Tuning a minibinder against a MerR-type protein

The target is an HTH merR-type domain-containing protein from Bacillota.

Target sequence: MKEVCKEIGMNYETLKFYCKEGLVPNVKRDKNNYRNFDEKNIAWLKGIQCLRKCGLGVSEIKIYMNYCLQGPTSIPQRKDMLSQTKEHLLKRIAEINECIEYIDNKQSFYDDVLEGKCRYTSNLIEINE

Starting binder: GIFAVFGYSEDDLDDENGEINYEVVDYVLDQEELFEDPEEAERLLGEFLDEYYRIREERRRNQ

Predicted starting complex, target first:
Amino acid sequence: MKEVCKEIGMNYETLKFYCKEGLVPNVKRDKNNYRNFDEKNIAWLKGIQCLRKCGLGVSEIKIYMNYCLQGPTSIPQRKDMLSQTKEHLLKRIAEINECIEYIDNKQSFYDDVLEGKCRYTSNLIEINE
Amino acid sequence: GIFAVFGYSEDDLDDENGEINYEVVDYVLDQEELFEDPEEAERLLGEFLDEYYRIREERRRNQ
């Protein structure tokens, strides 16, 4: 398990948790009853990392995994889940862009004040000029 | 307790229906990058997960 964690950049306790929750299907065991992760297991774990970054919780990943285990008949349901995830990501992007625009507007105003192009104004203090 | 390190209590593991609130687990899983010391993060996550499984087992036995 620690070798897999190093390969994919996953916390050992997180990988152990995923295994205990049944989120890594078809994991084989060696003669000593240790988990032996194959290339498909590693690819699946990397997929979990991506889904977590996209904002999917453990419960949603369990649902997605169960669809994947059904084979291609579940593709419509899987596409629907991913489409909803994309919509949430696009909403977060829009919110971040609004924050960036606010900062850009403030910086432009401060540049203009420092260059003498406009007078300083404030919502917090009174300007007595 | 370990839940308090992450800003929770044991009661926060229950949603309004008495089922597991996975938002708490999701939050804790995401916090490892916020710790300066990776070994400390792993230890704290391990302590949290040990306690999480202890509570789940107690609830299973109590039905």

All structures and binding effects described here are computed predictions, which only experiments could confirm.

Problem 1. The starting binder is the first reference. Its Tyr8, in a loop, and Tyr27, in helix 2, make no lasting contact with the target. Do Tyr8Leu and Tyr27His hurt binding?

Solution. No, they are predicted to help, and this variant becomes the reference. Neither new residue engages the target. Elsewhere, binder Leu45 gains contact with target Thr14, while binder Tyr22 leaves target Val58. These shifts do not readily explain the gain.

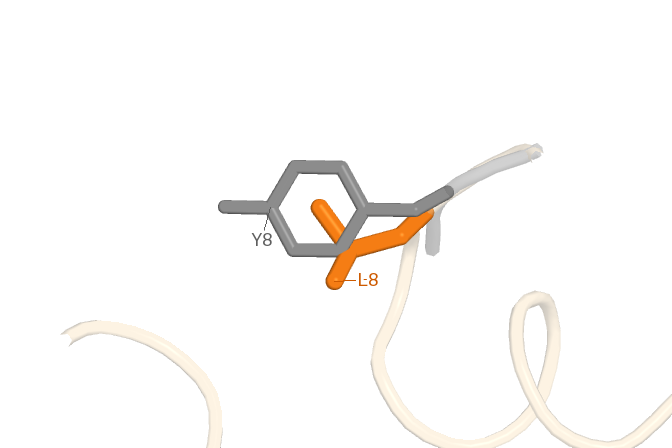
Tyr8Leu, with no target residue near enough to draw; close-ups show old side chains in gray, new ones in orange and target residues in blue. These views use one predicted model apiece and draw its polar contacts as dashes; some don't hold up in repeat predictions, and the text doesn't count them.

Problem 2. In binder helix 3, Glu42 rests against target Asn11 and hydrogen-bonds to the backbone of target Tyr12, while Arg56 forms a salt bridge with target Glu21. Predict the consequence of Glu42Val and Arg56Ala for target engagement.

Solution. Engagement is predicted to be far weaker, so the reference stands. No reliable bound arrangement emerges. Neither nonpolar replacement can make the old polar bonds, a plausible cause, though their effects cannot be separated.

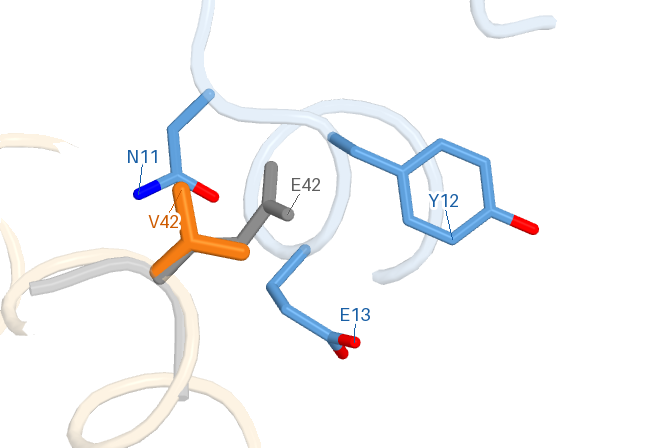
Glu42Val beside target Asn11, Tyr12 and Glu13.

Problem 3. Binder Tyr22 and Val25, in helix 2, respectively graze target Ser59 and lie against target Phe17; Leu45, in helix 3, meets target Glu13 and Thr14. Is the Tyr22Leu, Val25Ile, Leu45Phe variant a stronger binder than the reference?

Solution. No, it is modelled as weaker and is dropped. Leu22 and Ile25 keep the old contacts, but Phe45 retains only target Glu13. Binder Leu29 leaves target Phe17, and binder Glu42 loses its bond to target Tyr12 and approaches the similarly charged Glu13. Added bulk may shift the helices unfavorably.

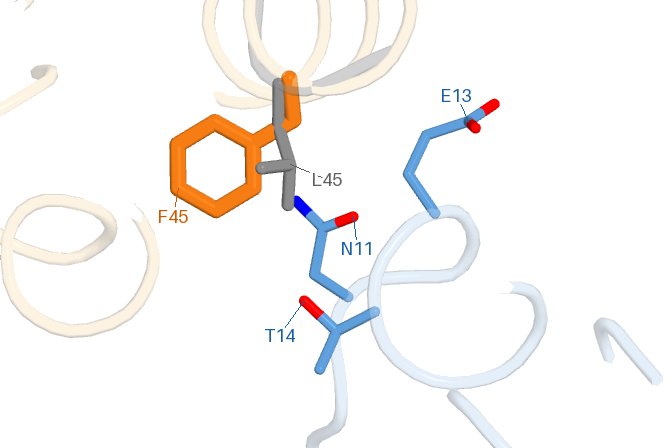
Leu45Phe with target Asn11, Glu13 and Thr14.

Problem 4. Binder Val25 contacts target Phe17, and Gly46, in binder helix 3, just brushes target Glu13. Do Val25Leu and Gly46Phe hurt binding?

Solution. Yes, predicted binding weakens, and neither is kept. The binder's placement becomes uncertain. Both side chains grow, so crowding is a possible explanation.

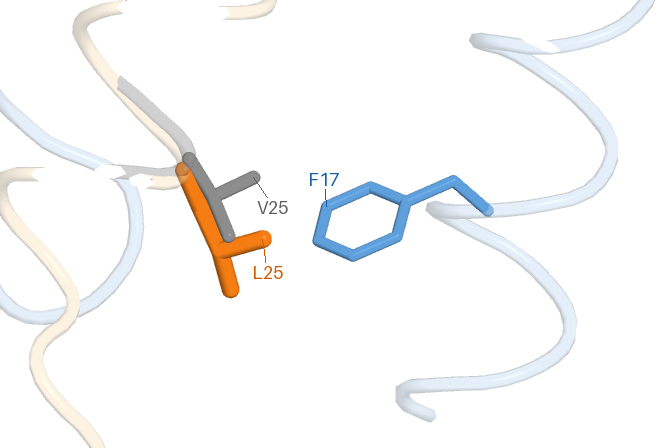
Val25Leu next to target Phe17.

Problem 5. In binder helix 2, Val25 touches target Phe17 and Asp30 forms a salt bridge with target Arg52. Predict how Val25Trp and Asp30Ser affect engagement.

Solution. Weaker engagement is expected, leaving the reference unchanged. Trp25 still meets Phe17, but Ser30 hardly reaches Arg52. Binder Ile20 and Tyr22 gain contact with Phe17 as binder Tyr53 loses it. The missing salt bridge, or rearrangement around the large tryptophan, may outweigh the new packing.

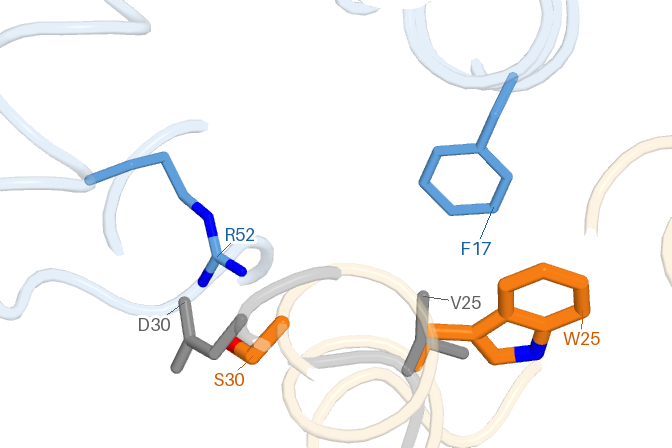
Val25Trp and Asp30Ser with target Phe17 and Arg52.

Problem 6. Binder Glu16 lies in a loop without steady target contact, and Ala41, in helix 3, scarcely reaches target Asn11. Is the Glu16Asp, Ala41Tyr variant stronger than the reference?

Solution. Yes, it is predicted to be far stronger and becomes the reference. Asp16 remains unengaged, while Tyr41 lies against Asn11, and binder Glu32 gives up its packing and hydrogen bond there. The aromatic ring plausibly covers surface that alanine cannot, although this step does not isolate it.

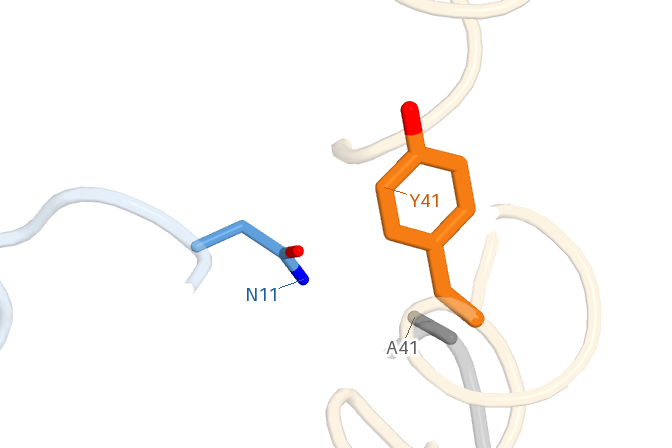
Ala41Tyr beside target Asn11.

Problem 7. Binder Glu32, in helix 2, now only skims target Asn11. Binder Tyr53, in helix 3, contacts target Phe17, Lys20 and Glu21, hydrogen-bonding to the last. Do Glu32Tyr and Tyr53Leu hurt binding?

Solution. Yes, computed binding falls, and both are discarded. Tyr32 finds no stable partner, and Leu53 keeps only Phe17. Binder Tyr52 also reaches Phe17, but binder Tyr41 leaves Asn11. Leucine lacks tyrosine's reach and hydroxyl, which may account for part of the loss.

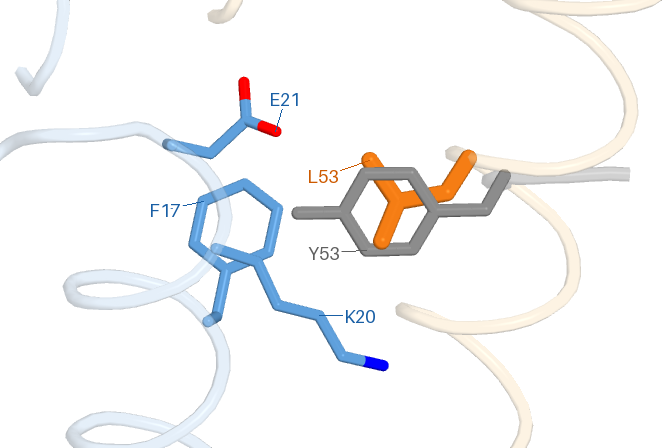
Tyr53Leu with target Phe17, Lys20 and Glu21.

Problem 8. Binder Gly18, in a loop, and Glu47, in helix 3, have no lasting target contacts; nearby Leu49 touches target Glu13 and Phe17. Predict the consequence of Gly18Asp, Glu47Met and Leu49Met.

Solution. Engagement is predicted to strengthen, and all three enter the reference. Only Met49 contacts the target, at Phe17. Binder Tyr53 leaves that ring, and binder Glu42 loses its bond to target Tyr12. Flexible methionine may fit the ring better, but the other mutations could also contribute.

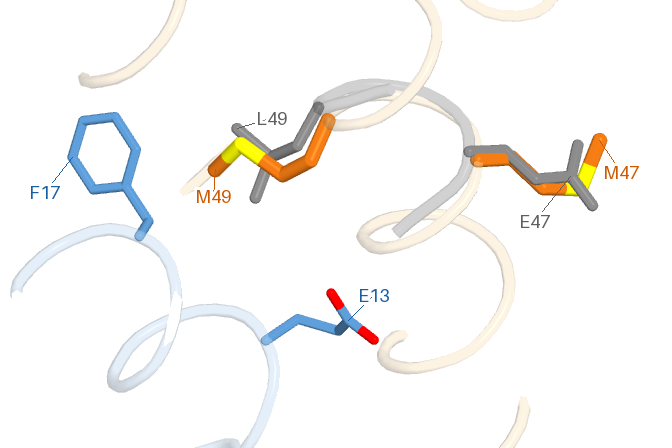
Leu49Met and Glu47Met with target Glu13 and Phe17.

Problem 9. Binder Tyr22 now contacts target Phe17, Glu21, Val58 and Ser59, hydrogen-bonding to Glu21. In helix 2, binder Asp26 holds target Arg52 through a salt bridge and a backbone hydrogen bond, touches target Gly57 and bonds to the Val58 backbone. Binder Glu42 touches target Asn11. Is the Tyr22Val, Asp26Glu, Glu42Ile variant stronger than the reference?

Solution. No, it is predicted to be far weaker and is set aside. No dependable complex is modelled. Valine lacks tyrosine's ring and hydroxyl, and glutamate may be too long for aspartate's bonding geometry, but any of the three could be responsible.

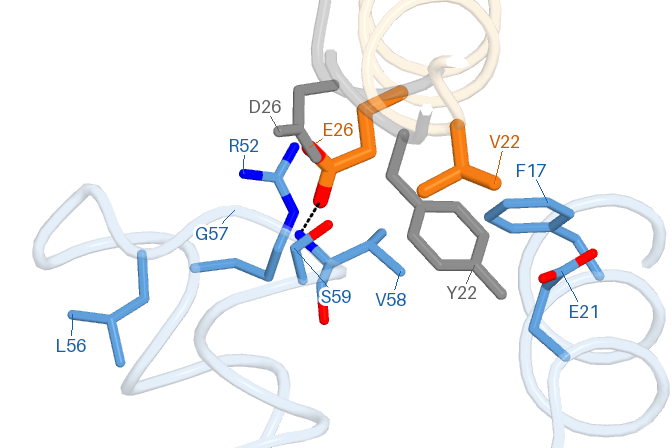
Tyr22Val and Asp26Glu among target residues including Phe17, Glu21, Arg52 and Val58.

Problem 10. Along binder helix 2, Val25 meets target Phe17, Leu29 meets target Thr14 and Arg52, and Glu32 grazes target Asn11. Do Val25Tyr, Leu29Tyr and Glu32Gln hurt binding?

Solution. Yes, predicted binding drops sharply, so the reference stays. Tyr25 hydrogen-bonds to Thr14 and touches target Phe17 and Val58, Tyr29 keeps Arg52, and Gln32 bonds to Asn11. However, Arg52 loses its backbone hydrogen bond with binder Asp26 and its salt bridge with binder Asp30, and binder Tyr41 leaves Asn11. The larger rings may displace contacts worth more than those they add.

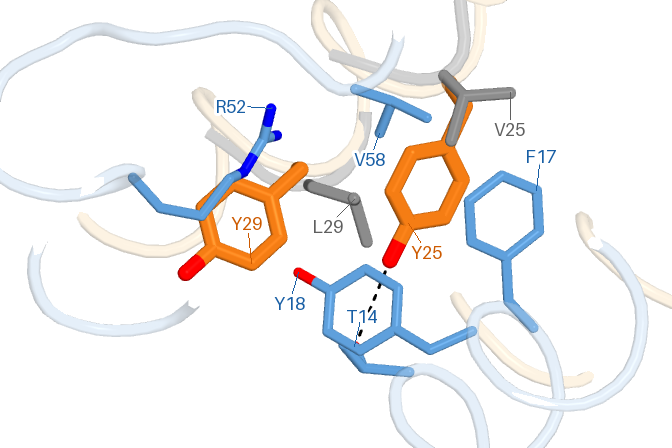
Leu29Tyr and Val25Tyr with target Thr14, Phe17, Tyr18, Arg52 and Val58.

Problem 11. Binder Tyr22 spans target Phe17, Glu21, Val58 and Ser59, while binder Asp26 engages target Arg52, Gly57 and Val58. Predict the effect of Tyr22Arg and Asp26Asn on engagement.

Solution. Much weaker engagement is expected, and neither is retained. The bound position is too uncertain to assign contacts. Asparagine keeps aspartate's size but cannot form a salt bridge, and arginine replaces an aromatic ring with a flexible, charged chain; either could be costly.

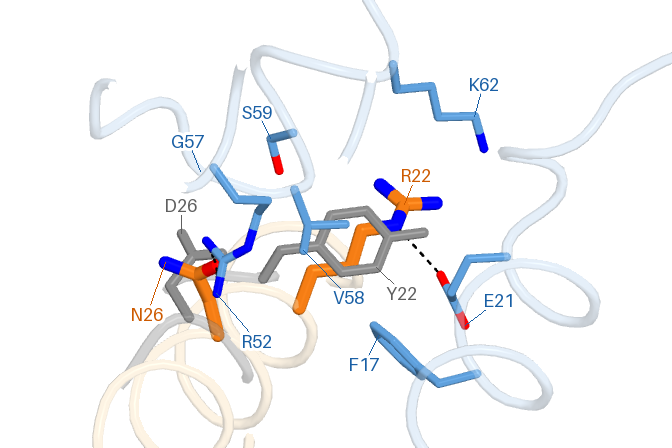
Tyr22Arg and Asp26Asn near target residues including Phe17, Glu21, Arg52 and Lys62.

Problem 12. Binder Tyr41 covers target Asn11, and binder Arg56 pairs with target Glu21. Is the Tyr41Glu, Arg56His variant stronger than the reference?

Solution. No, it is computed to be far weaker and is rejected. No trustworthy arrangement is found. Glutamate removes the ring, and the shorter, mostly neutral histidine is unlikely to preserve the salt bridge, so both may contribute.

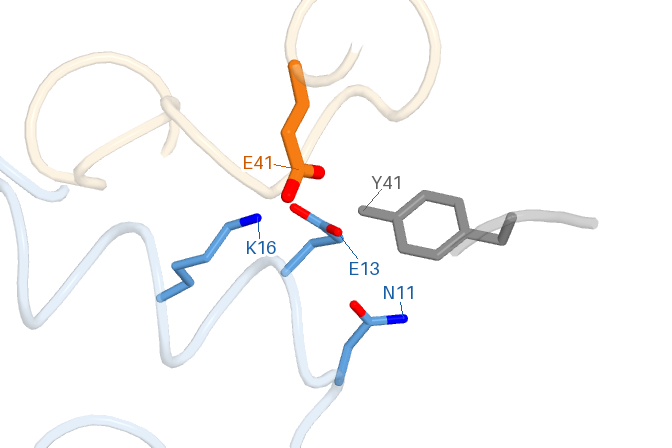
Tyr41Glu, overlaid on the reference's pose, with target Asn11, Glu13 and Lys16.

Problem 13. Binder Asp30 pairs with target Arg52, and binder Glu32 lightly touches target Asn11. Do Asp30Tyr and Glu32Lys hurt binding?

Solution. Yes, modelled binding suffers greatly, and the reference holds. Tyr30 lies against Arg52 and bonds to the backbone of target Leu56, while Lys32 bonds to Asn11. Yet the salt bridge from position 30 disappears, as do binder Asp26's backbone bond to Arg52 and binder Glu42's contact with Asn11. As in step 5, this suggests that Arg52 favors an acidic partner here.

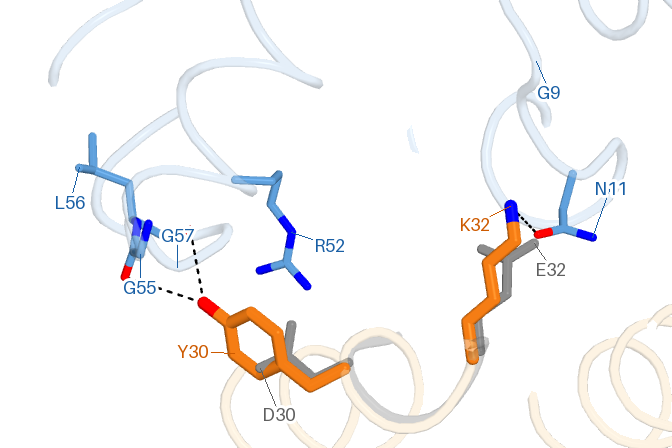
Asp30Tyr and Glu32Lys with target residues including Asn11, Arg52 and Leu56.

Problem 14. Binder Tyr22 sits among target Phe17, Glu21, Val58 and Ser59, and binder Gly46 skims target Glu13. Predict the consequence of Tyr22Ser and Gly46Asn.

Solution. Engagement is predicted to be much weaker, so both are dropped. Ser22 bonds to the Ser59 backbone, Asn46 touches and bonds to Glu13, and binder Leu29 regains Phe17. These additions apparently cannot replace tyrosine's broad packing, though filling position 46 may carry its own cost.

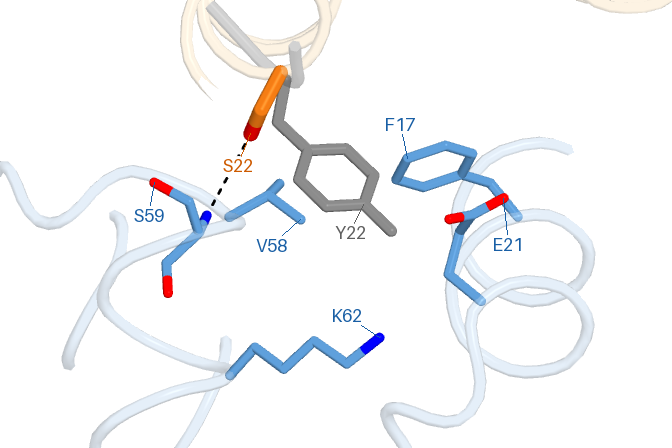
Tyr22Ser with target Phe17, Glu21, Val58, Ser59 and Lys62.

Problem 15. Binder Glu42 touches target Asn11, while binder Tyr53 rests on target Lys20 and Glu21 and hydrogen-bonds to the latter. Is the Glu42Asp, Tyr53Arg variant stronger than the reference?

Solution. No, it is predicted to be far weaker and is not kept. Asp42 contacts target Tyr12 and Glu13 and bonds to their backbone, but Arg53 puts positive charge near Lys20. Binder Arg56 loses its salt bridge, and binder Asp26 its backbone bond to target Arg52. Repulsion and lost aromatic packing are plausible causes.

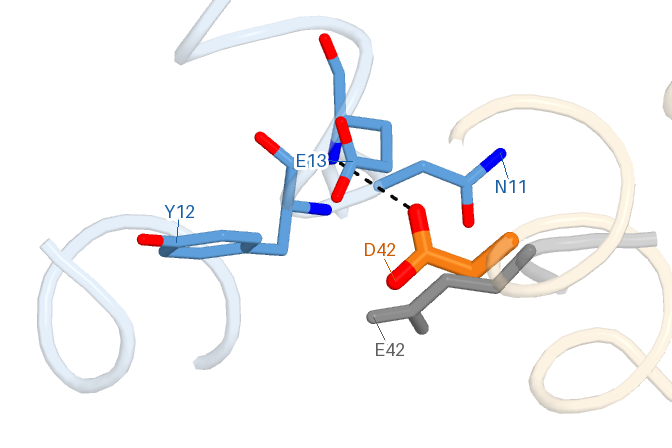
Glu42Asp beside target Asn11, Tyr12 and Glu13.

Problem 16. Binder Asp18 has no steady target partner, and binder Tyr41 lies against target Asn11. Do Asp18Gly and Tyr41His hurt binding?

Solution. Yes, predicted binding falls steeply, and the reference remains. Gly18 stays unengaged, and His41 hardly reaches Asn11. Binder Tyr22 loses packing against target Phe17, Glu21 and Ser59, although binder Asp26, Leu29 and Glu42 gain contacts. A smaller ring or a more flexible loop may alter how the binder sits.

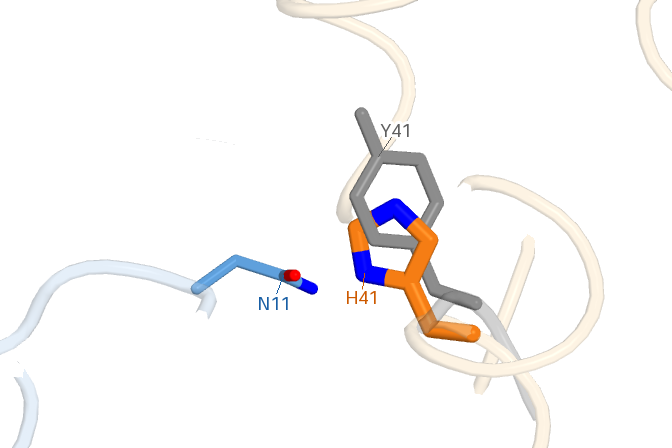
Tyr41His next to target Asn11.

The best design comes from step 8 and is predicted to bind far better than the start, with a confidently modelled interface. It carries Tyr8Leu, Glu16Asp, Gly18Asp, Tyr27His, Ala41Tyr, Glu47Met and Leu49Met.

Final binder: GIFAVFGLSEDDLDDDNDEINYEVVDHVLDQEELFEDPEEYERLLGMFMDEYYRIREERRRNQ

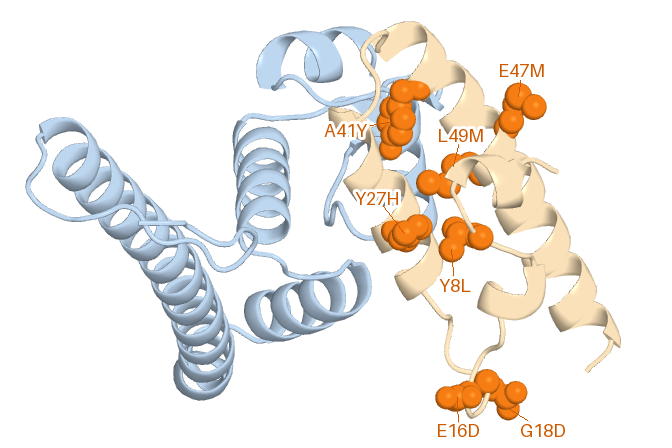
The final complex, with the target pale blue, the binder pale orange and side chains that differ from the start as orange spheres.

Because every step combines mutations, preferences at single positions are inferences. On binder helix 2, the predictions favor aspartates at 26 and 30 facing target Arg52, tyrosine at 22 reaching from target Phe17 and Glu21 to Val58 and Ser59, and modest hydrophobic residues, Val25 and Leu29. On binder helix 3, they favor Tyr41 and Glu42 at target Asn11, Leu45 at target Glu13, Met49 at target Phe17, Tyr53 at target Lys20 and Glu21, and Arg56 paired with that same glutamate.

The predictions disfavor replacing the interface tyrosines, removing salt bridges, bringing positive charge near target Lys20, and enlarging binder positions 25, 29, 45 or 46. New hydrogen bonds repeatedly fail to rescue predicted binding when these established contacts are lost.